# Interface review of a minibinder against a helix-turn-helix domain protein

The target, a helix-turn-helix domain protein: MAKDKDVKEIVGKRLKSLRQGKGLSLSSLAKKAGISKATLSILEEGKGNPTISTLWALADALEVPFGKLIDALDEDQSSTVGEKGISVRLIEHTEGPPPIDAYHMVFEPQSSREAEPHPLGVIEKITVLKGYMLVGPAEAPKKIRAGETYTFKADCPHVYIALSEPTSAVLVLIYPSEESHG

The starting minibinder, 63 residues long: MLVLEVRVAKDEDGEFKGPGDRIQDIIKELTEEQLEKIAEILERVLKRYPEVKEVEVRIYEEN

This is the structural model for those sequences.
Amino acid sequence: MAKDKDVKEIVGKRLKSLRQGKGLSLSSLAKKAGISKATLSILEEGKGNPTISTLWALADALEVPFGKLIDALDEDQSSTVGEKGISVRLIEHTEGPPPIDAYHMVFEPQSSREAEPHPLGVIEKITVLKGYMLVGPAEAPKKIRAGETYTFKADCPHVYIALSEPTSAVLVLIYPSEESHG
Amino acid sequence: MLVLEVRVAKDEDGEFKGPGDRIQDIIKELTEEQLEKIAEILERVLKRYPEVKEVEVRIYEEN
């Protein structure tokens, strides 16, 4: 039996629960995440096809680790989110301290993603398994090839750009031990 | 200061192919216990992938 709606329903319920726990309206969260109220309403009902960018934007707007939205999804398919030649699979979410998320990302050649800043203090370590890519702060991305690992502050706009080869990497995000304090 | 350094080996020989990556410049105020937790997770996660033959994560003090 297909489990294609399990992920949508789980994520939708978590979005709604987290939003209500923070005292945010649909309009308020949608505005913070840069999406429409209608889109958020559909997602909370478990009916949309959220992109990686949309889910990250919502997690950041809710000030929670992305893994908290997708944790406990089934390993065989429900933890994988894909868009535009890029797939992301949660390997592990650990509550901490410090909270840590680990992801496996796979990029088709010449695919790219521009990422919004994560919460203040988030550090990202990337290890390239195959291929090579440009990654890091959007103002100064670094070329990283297979067998290399690189750490950068991910609380700024940053990019992931696969070049001419199929590329895969492990991403580890290290969150501040407490909520971001500014 | 404490340094966490990560090195990976991709091929079947288990040879580390480049310099380690250090995170002391980015995370200044982590305790040794927190660094050990990060190291444990990094080793566990990276060793799941056949492309990674060996992982070396070191925590050491550098002046």

The site lay mostly on the target's strands. The binder's helix and the loop after it covered a largely nonpolar surface that included I91, I100, L129, V170 and V172, with E92 alongside. The binder's strands met K125, T127 and T149 to T151. Throughout, residues numbered 89 or higher are the target's, and the rest are the binder's.

All structures and outcomes here came from computed predictions, with no affinities measured.

## 1. V to T at position 6

My read on V to T at position 6 was a probable gain in affinity. In the binder's first strand, valine had rested against K125 and T149. The similarly sized threonine kept both contacts and added a hydrogen bond to K125, a plausible source of the gain. This variant became the current lead.

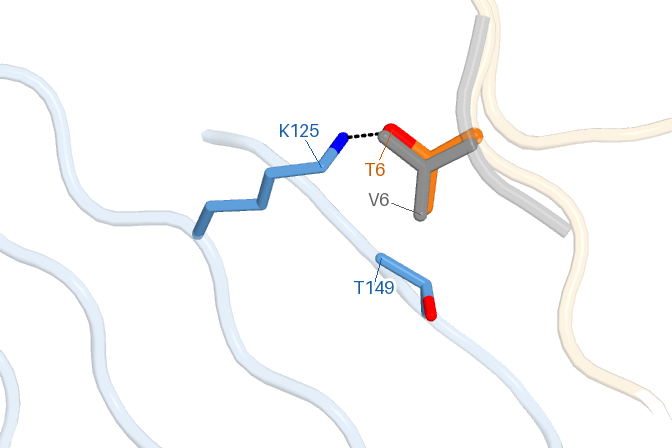
V (gray) to T (orange) at position 6, with target residues K125 and T149 in blue. Throughout, dashed lines are the polar contacts of just the one model drawn; the discussion ignores those that don't recur across predictions.

## 2. E to L at position 51

Predicted binding after E to L at position 51 was about the same. This loop residue kept its contact with L129 and traded a salt bridge to K130 for packing against A146 and G147. The changes may have offset each other, and the substitution was not kept.

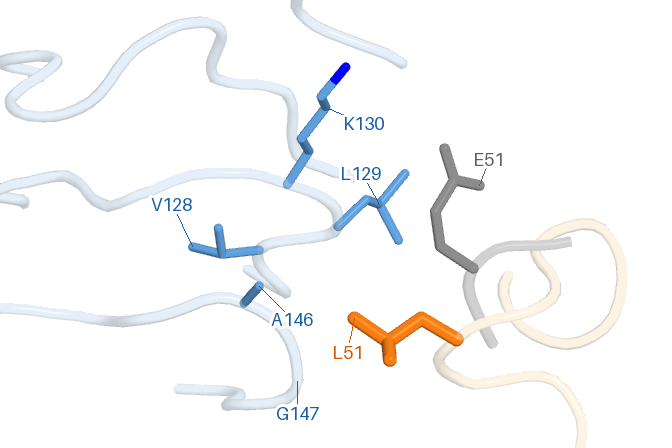
E to L at position 51, with target L129, K130, A146 and G147.

## 3. Y to R at position 49

In the current lead, Y to R at position 49 was predicted to impair binding severely. From the loop after the helix, tyrosine had lain against I91, H104, L129 and V170. Arginine hydrogen-bonded to H104 but lost I91 and brought a positive charge near R89, probably a poor fit for this mostly nonpolar patch.

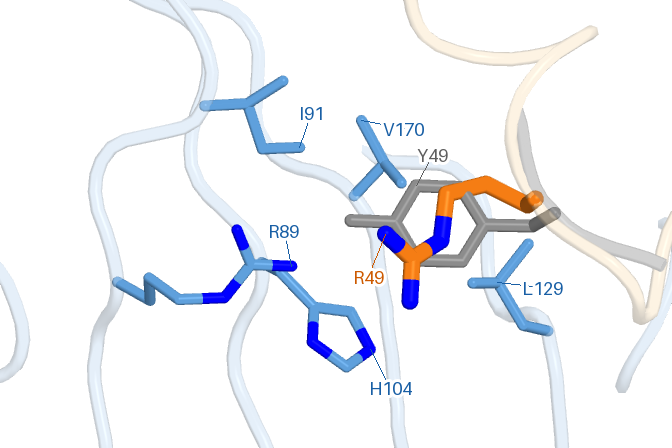
Y to R at position 49, with target R89, I91, H104, L129 and V170.

## 4. R to I at position 44

I read R to I at position 44 as a large loss in predicted affinity. The helix arginine had formed a salt bridge with E92, whereas isoleucine found no lasting contact with the target. Losing the charge pair was the likely cost.

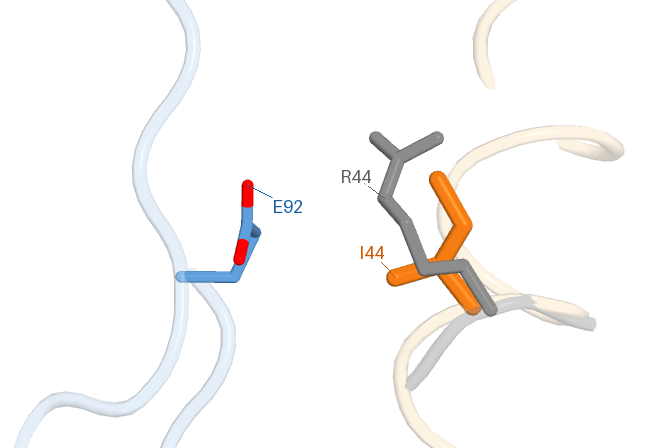
R to I at position 44, with target E92.

## 5. I to T at position 23

Modelled binding after I to T at position 23 was weaker. Isoleucine in the second strand had packed against T151, while the smaller, more polar threonine only grazed I123, K125 and T151. The position appeared to need nonpolar bulk.

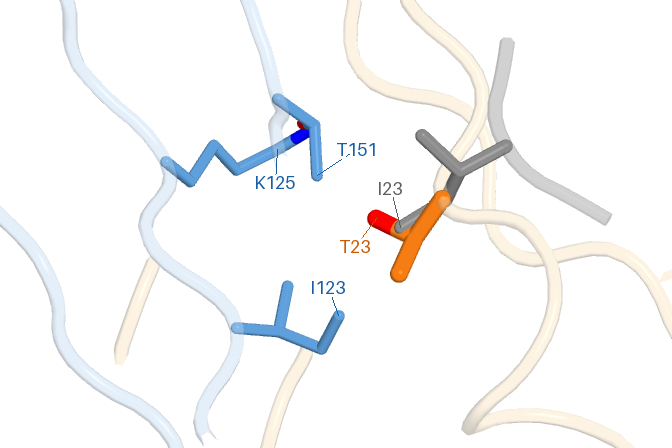
I to T at position 23, with target I123, K125 and T151.

## 6. I to K at position 41

Introducing I to K at position 41 impaired predicted binding. The helix isoleucine had rested on T94 and I100. Lysine kept I100, hydrogen-bonded to T94 and formed a salt bridge with E92, but these polar contacts apparently did not repay the loss of a branched hydrophobic side chain.

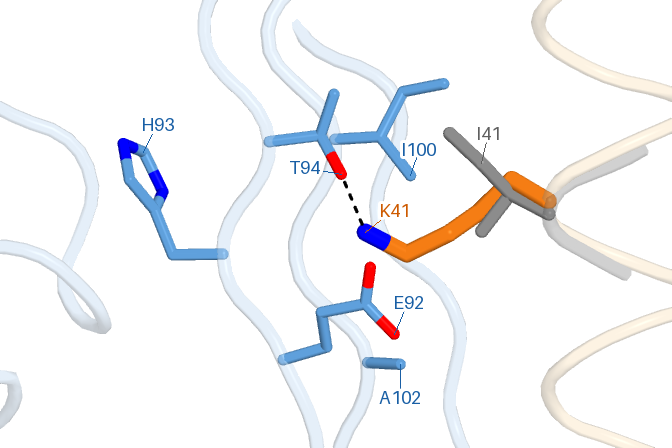
I to K at position 41, with target E92, T94 and I100.

## 7. Y to I at position 49

For Y to I at position 49, the prediction was a large loss in affinity. Isoleucine held L129 and V170 but did not reach I91 or H104, and the binder's R48 also lost I91. Hydrophobicity alone seemed insufficient without the span of the aromatic ring.

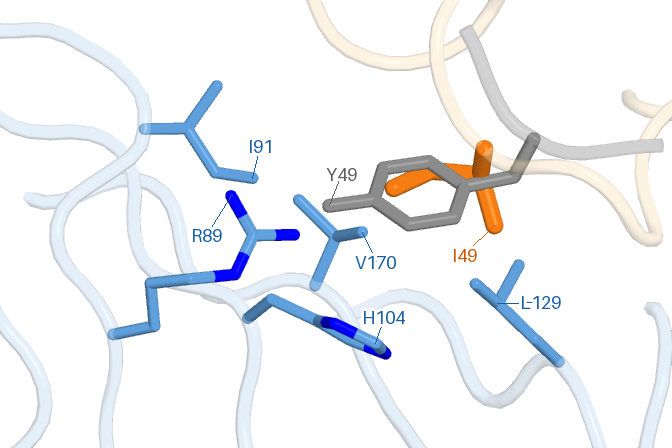
Y to I at position 49, with target I91, H104, L129 and V170.

## 8. R to L at position 44

Computed binding after R to L at position 44 was weaker. Leucine touched E92 but could not pair with its charge. A few packing contacts appeared elsewhere while R48 lost I91, and the result again suggested that the salt bridge mattered.

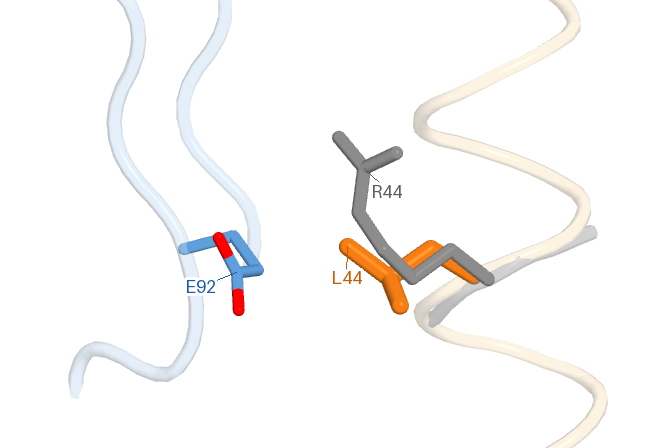
R to L at position 44, with target E92.

## 9. T to W at position 6

Placed in the current lead, T to W at position 6 sharply impaired modelled binding. Tryptophan still lay against K125 and T149 but lost the hydrogen bond to K125. Its bulk may also have been awkward in a spot that had accommodated the small valine and threonine.

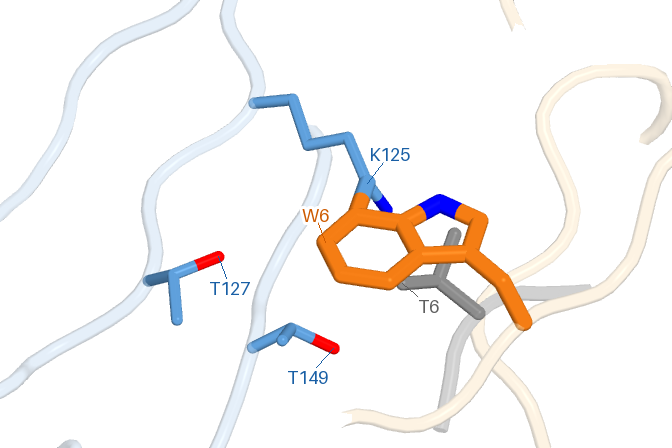
T to W at position 6, with target K125, T127 and T149.

## 10. E to R at position 51

My read on E to R at position 51 was a large expected loss in affinity. Arginine gave up the K130 salt bridge and the packing against L129 and K130, making only a hydrogen bond to the L129 backbone. Since leucine had shed the bridge harmlessly, lost packing or a positive charge near K130 was the likelier cause.

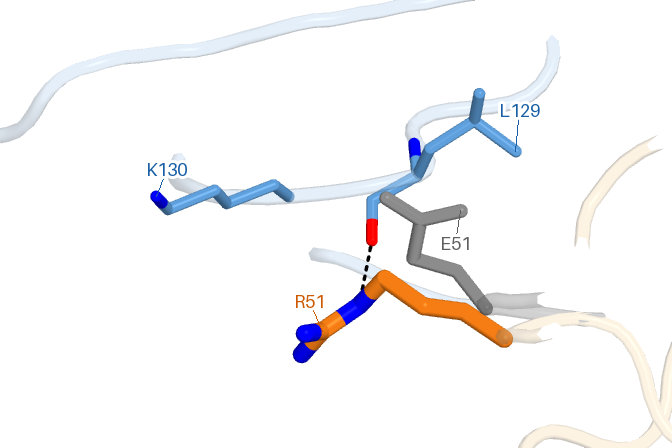
E to R at position 51, with target L129 and K130.

## 11. Y to S at position 49

Predicted binding after Y to S at position 49 was far weaker. The variant could not be placed reliably on the target, so its contacts could not be read. Serine was presumably too small and polar to cover I91, H104, L129 and V170 as tyrosine had.

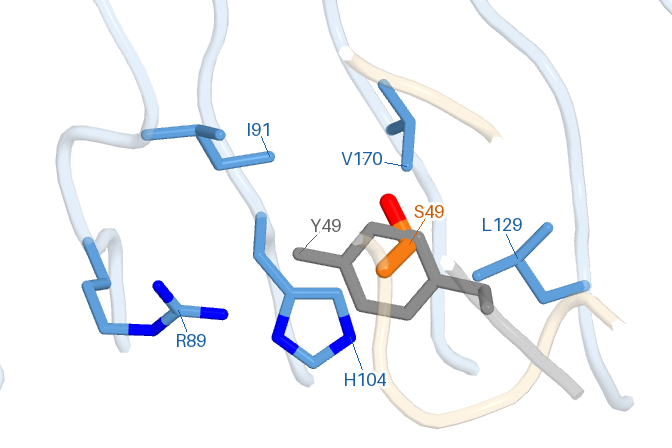
Y to S at position 49, with target I91, H104, L129 and V170.

## 12. R to Y at position 44

In this binder, R to Y at position 44 was predicted to impair binding. Tyrosine only brushed E92. Like isoleucine and leucine, it lacked a positive charge, which supported the inference that charge mattered more than bulk here.

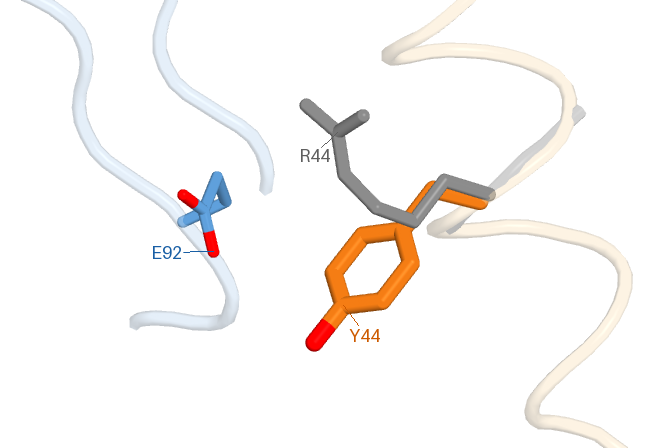
R to Y at position 44, with target E92.

## 13. D to T at position 21

I read D to T at position 21 as a loss in predicted affinity. Aspartate in the second strand had formed a salt bridge with K125, hydrogen-bonded to T151 and packed against T149 and Y150. Threonine held none of these consistently, which probably explained the decline.

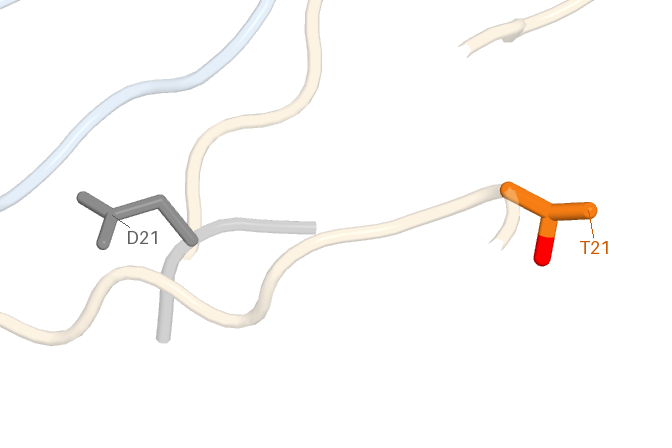
D to T at position 21, with the earlier binder superimposed on the new pose.

## 14. L to F at position 46

Modelled binding after L to F at position 46 was much weaker. Both side chains reached from the helix to T127 and V170, so the direct contacts did not explain the drop. The larger ring may have disturbed a close fit, as the binder's E51 also lost its hold on K130.

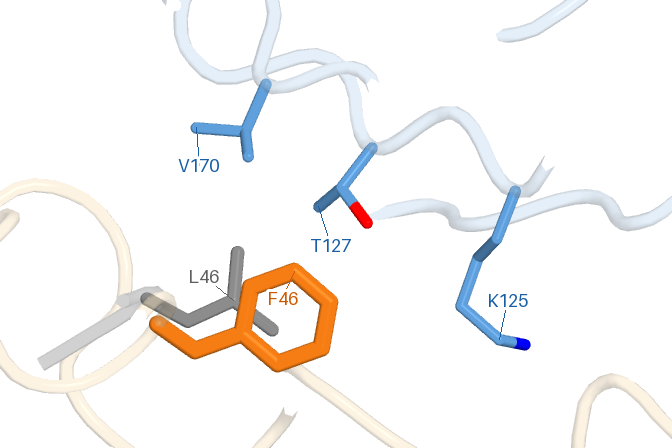
L to F at position 46, with target K125, T127 and V170.

## 15. D to N at position 21

Introducing D to N at position 21 severely impaired predicted binding. Asparagine retained the contacts with T149, Y150 and T151, but the K125 salt bridge became a hydrogen bond, and T6 lost its own bond to K125. The negative charge therefore seemed important, although the contacts did not explain why asparagine cost more than threonine.

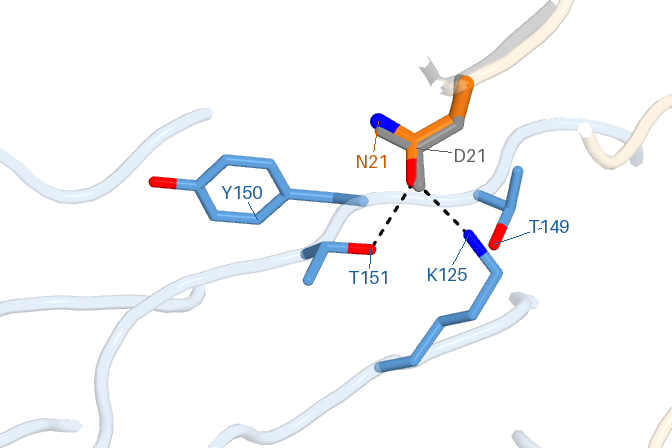
D to N at position 21, with target K125, T149, Y150 and T151.

## 16. K to V at position 10

For K to V at position 10, the prediction was a gain in affinity. This loop position touched A146 and G147 both before and after, and a compact nonpolar side chain may have suited those small residues better. Elsewhere, V8 gained T127 and I26 gained F152, while I38 lost I100. The variant, carrying T6 and V10, became the current lead.

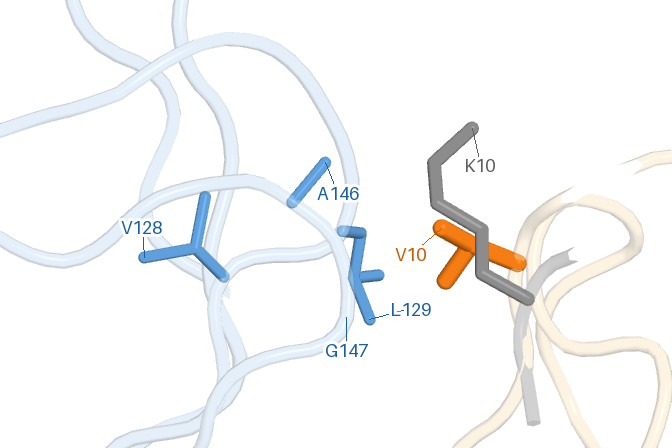
K to V at position 10, with target V128, L129, A146 and G147.

## 17. E to L at position 51

Computed binding after E to L at position 51, now alongside V10, was essentially unchanged. In the current lead, glutamate touched only L129, and leucine did likewise. I38 regained I100 without evident benefit, so E51 stayed.

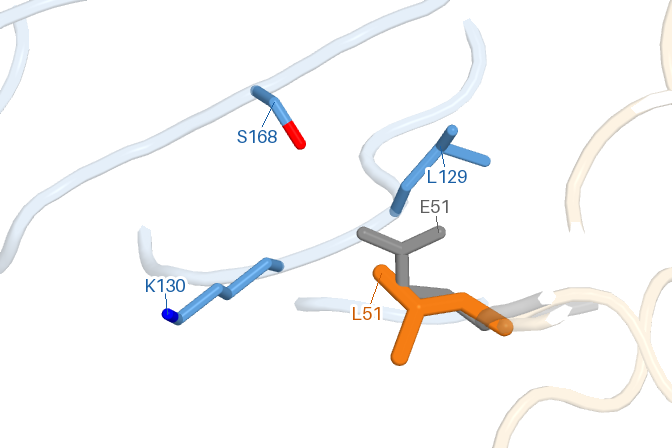
E to L at position 51, with target L129, K130 and S168.

## 18. L to D at position 42

In the current lead, L to D at position 42 impaired predicted binding. The helix leucine had packed against K125 and V172. Aspartate formed a salt bridge with K125 but lost V172, suggesting that nonpolar cover was worth more here than another charge pair.

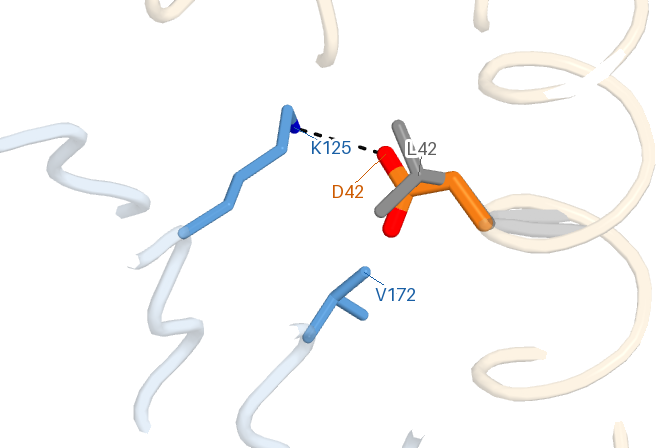
L to D at position 42, with target K125 and V172.

## The best design and the target's preferences

The best design came from step 16 and combined V to T at position 6 with K to V at position 10. Its interface was modelled with confidence, and its predicted binding was far better than that of the start.

Its sequence: MLVLETRVAVDEDGEFKGPGDRIQDIIKELTEEQLEKIAEILERVLKRYPEVKEVEVRIYEEN

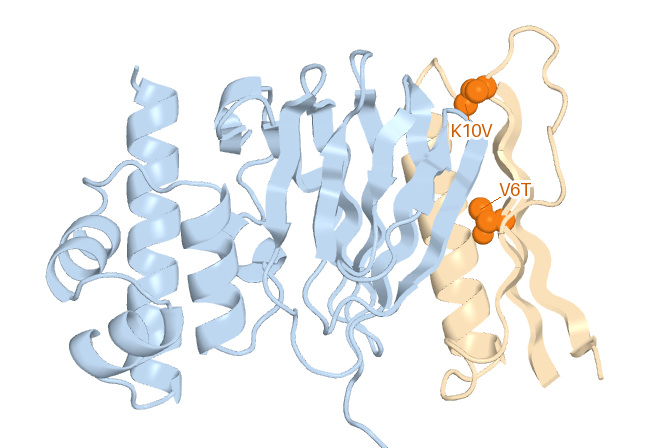
The final complex, with the target pale blue, the binder pale orange and the side chains that differ from the start as orange spheres.

The predictions favored a closely fitted nonpolar surface. That meant tyrosine at 49 across I91, H104, L129 and V170, leucines at 42 and 46 over V172 and V170, and isoleucines at 23 and 41 against T151 and I100. Valine was preferred to lysine at 10, beside A146 and G147.

They also favored specific polar partners: a negative D21 and a small, hydrogen-bonding T6 for the target's K125, and a positive R44 for its E92. Position 51 accepted glutamate or leucine against L129.

By the same predictions, the changes to avoid were removing the charge at 21 or 44, shrinking 23 or 49, placing large rings at 6 or 46, and putting arginine at 49 or 51. Charged residues at 41 and 42 were disfavored as well, even though each made a new salt bridge.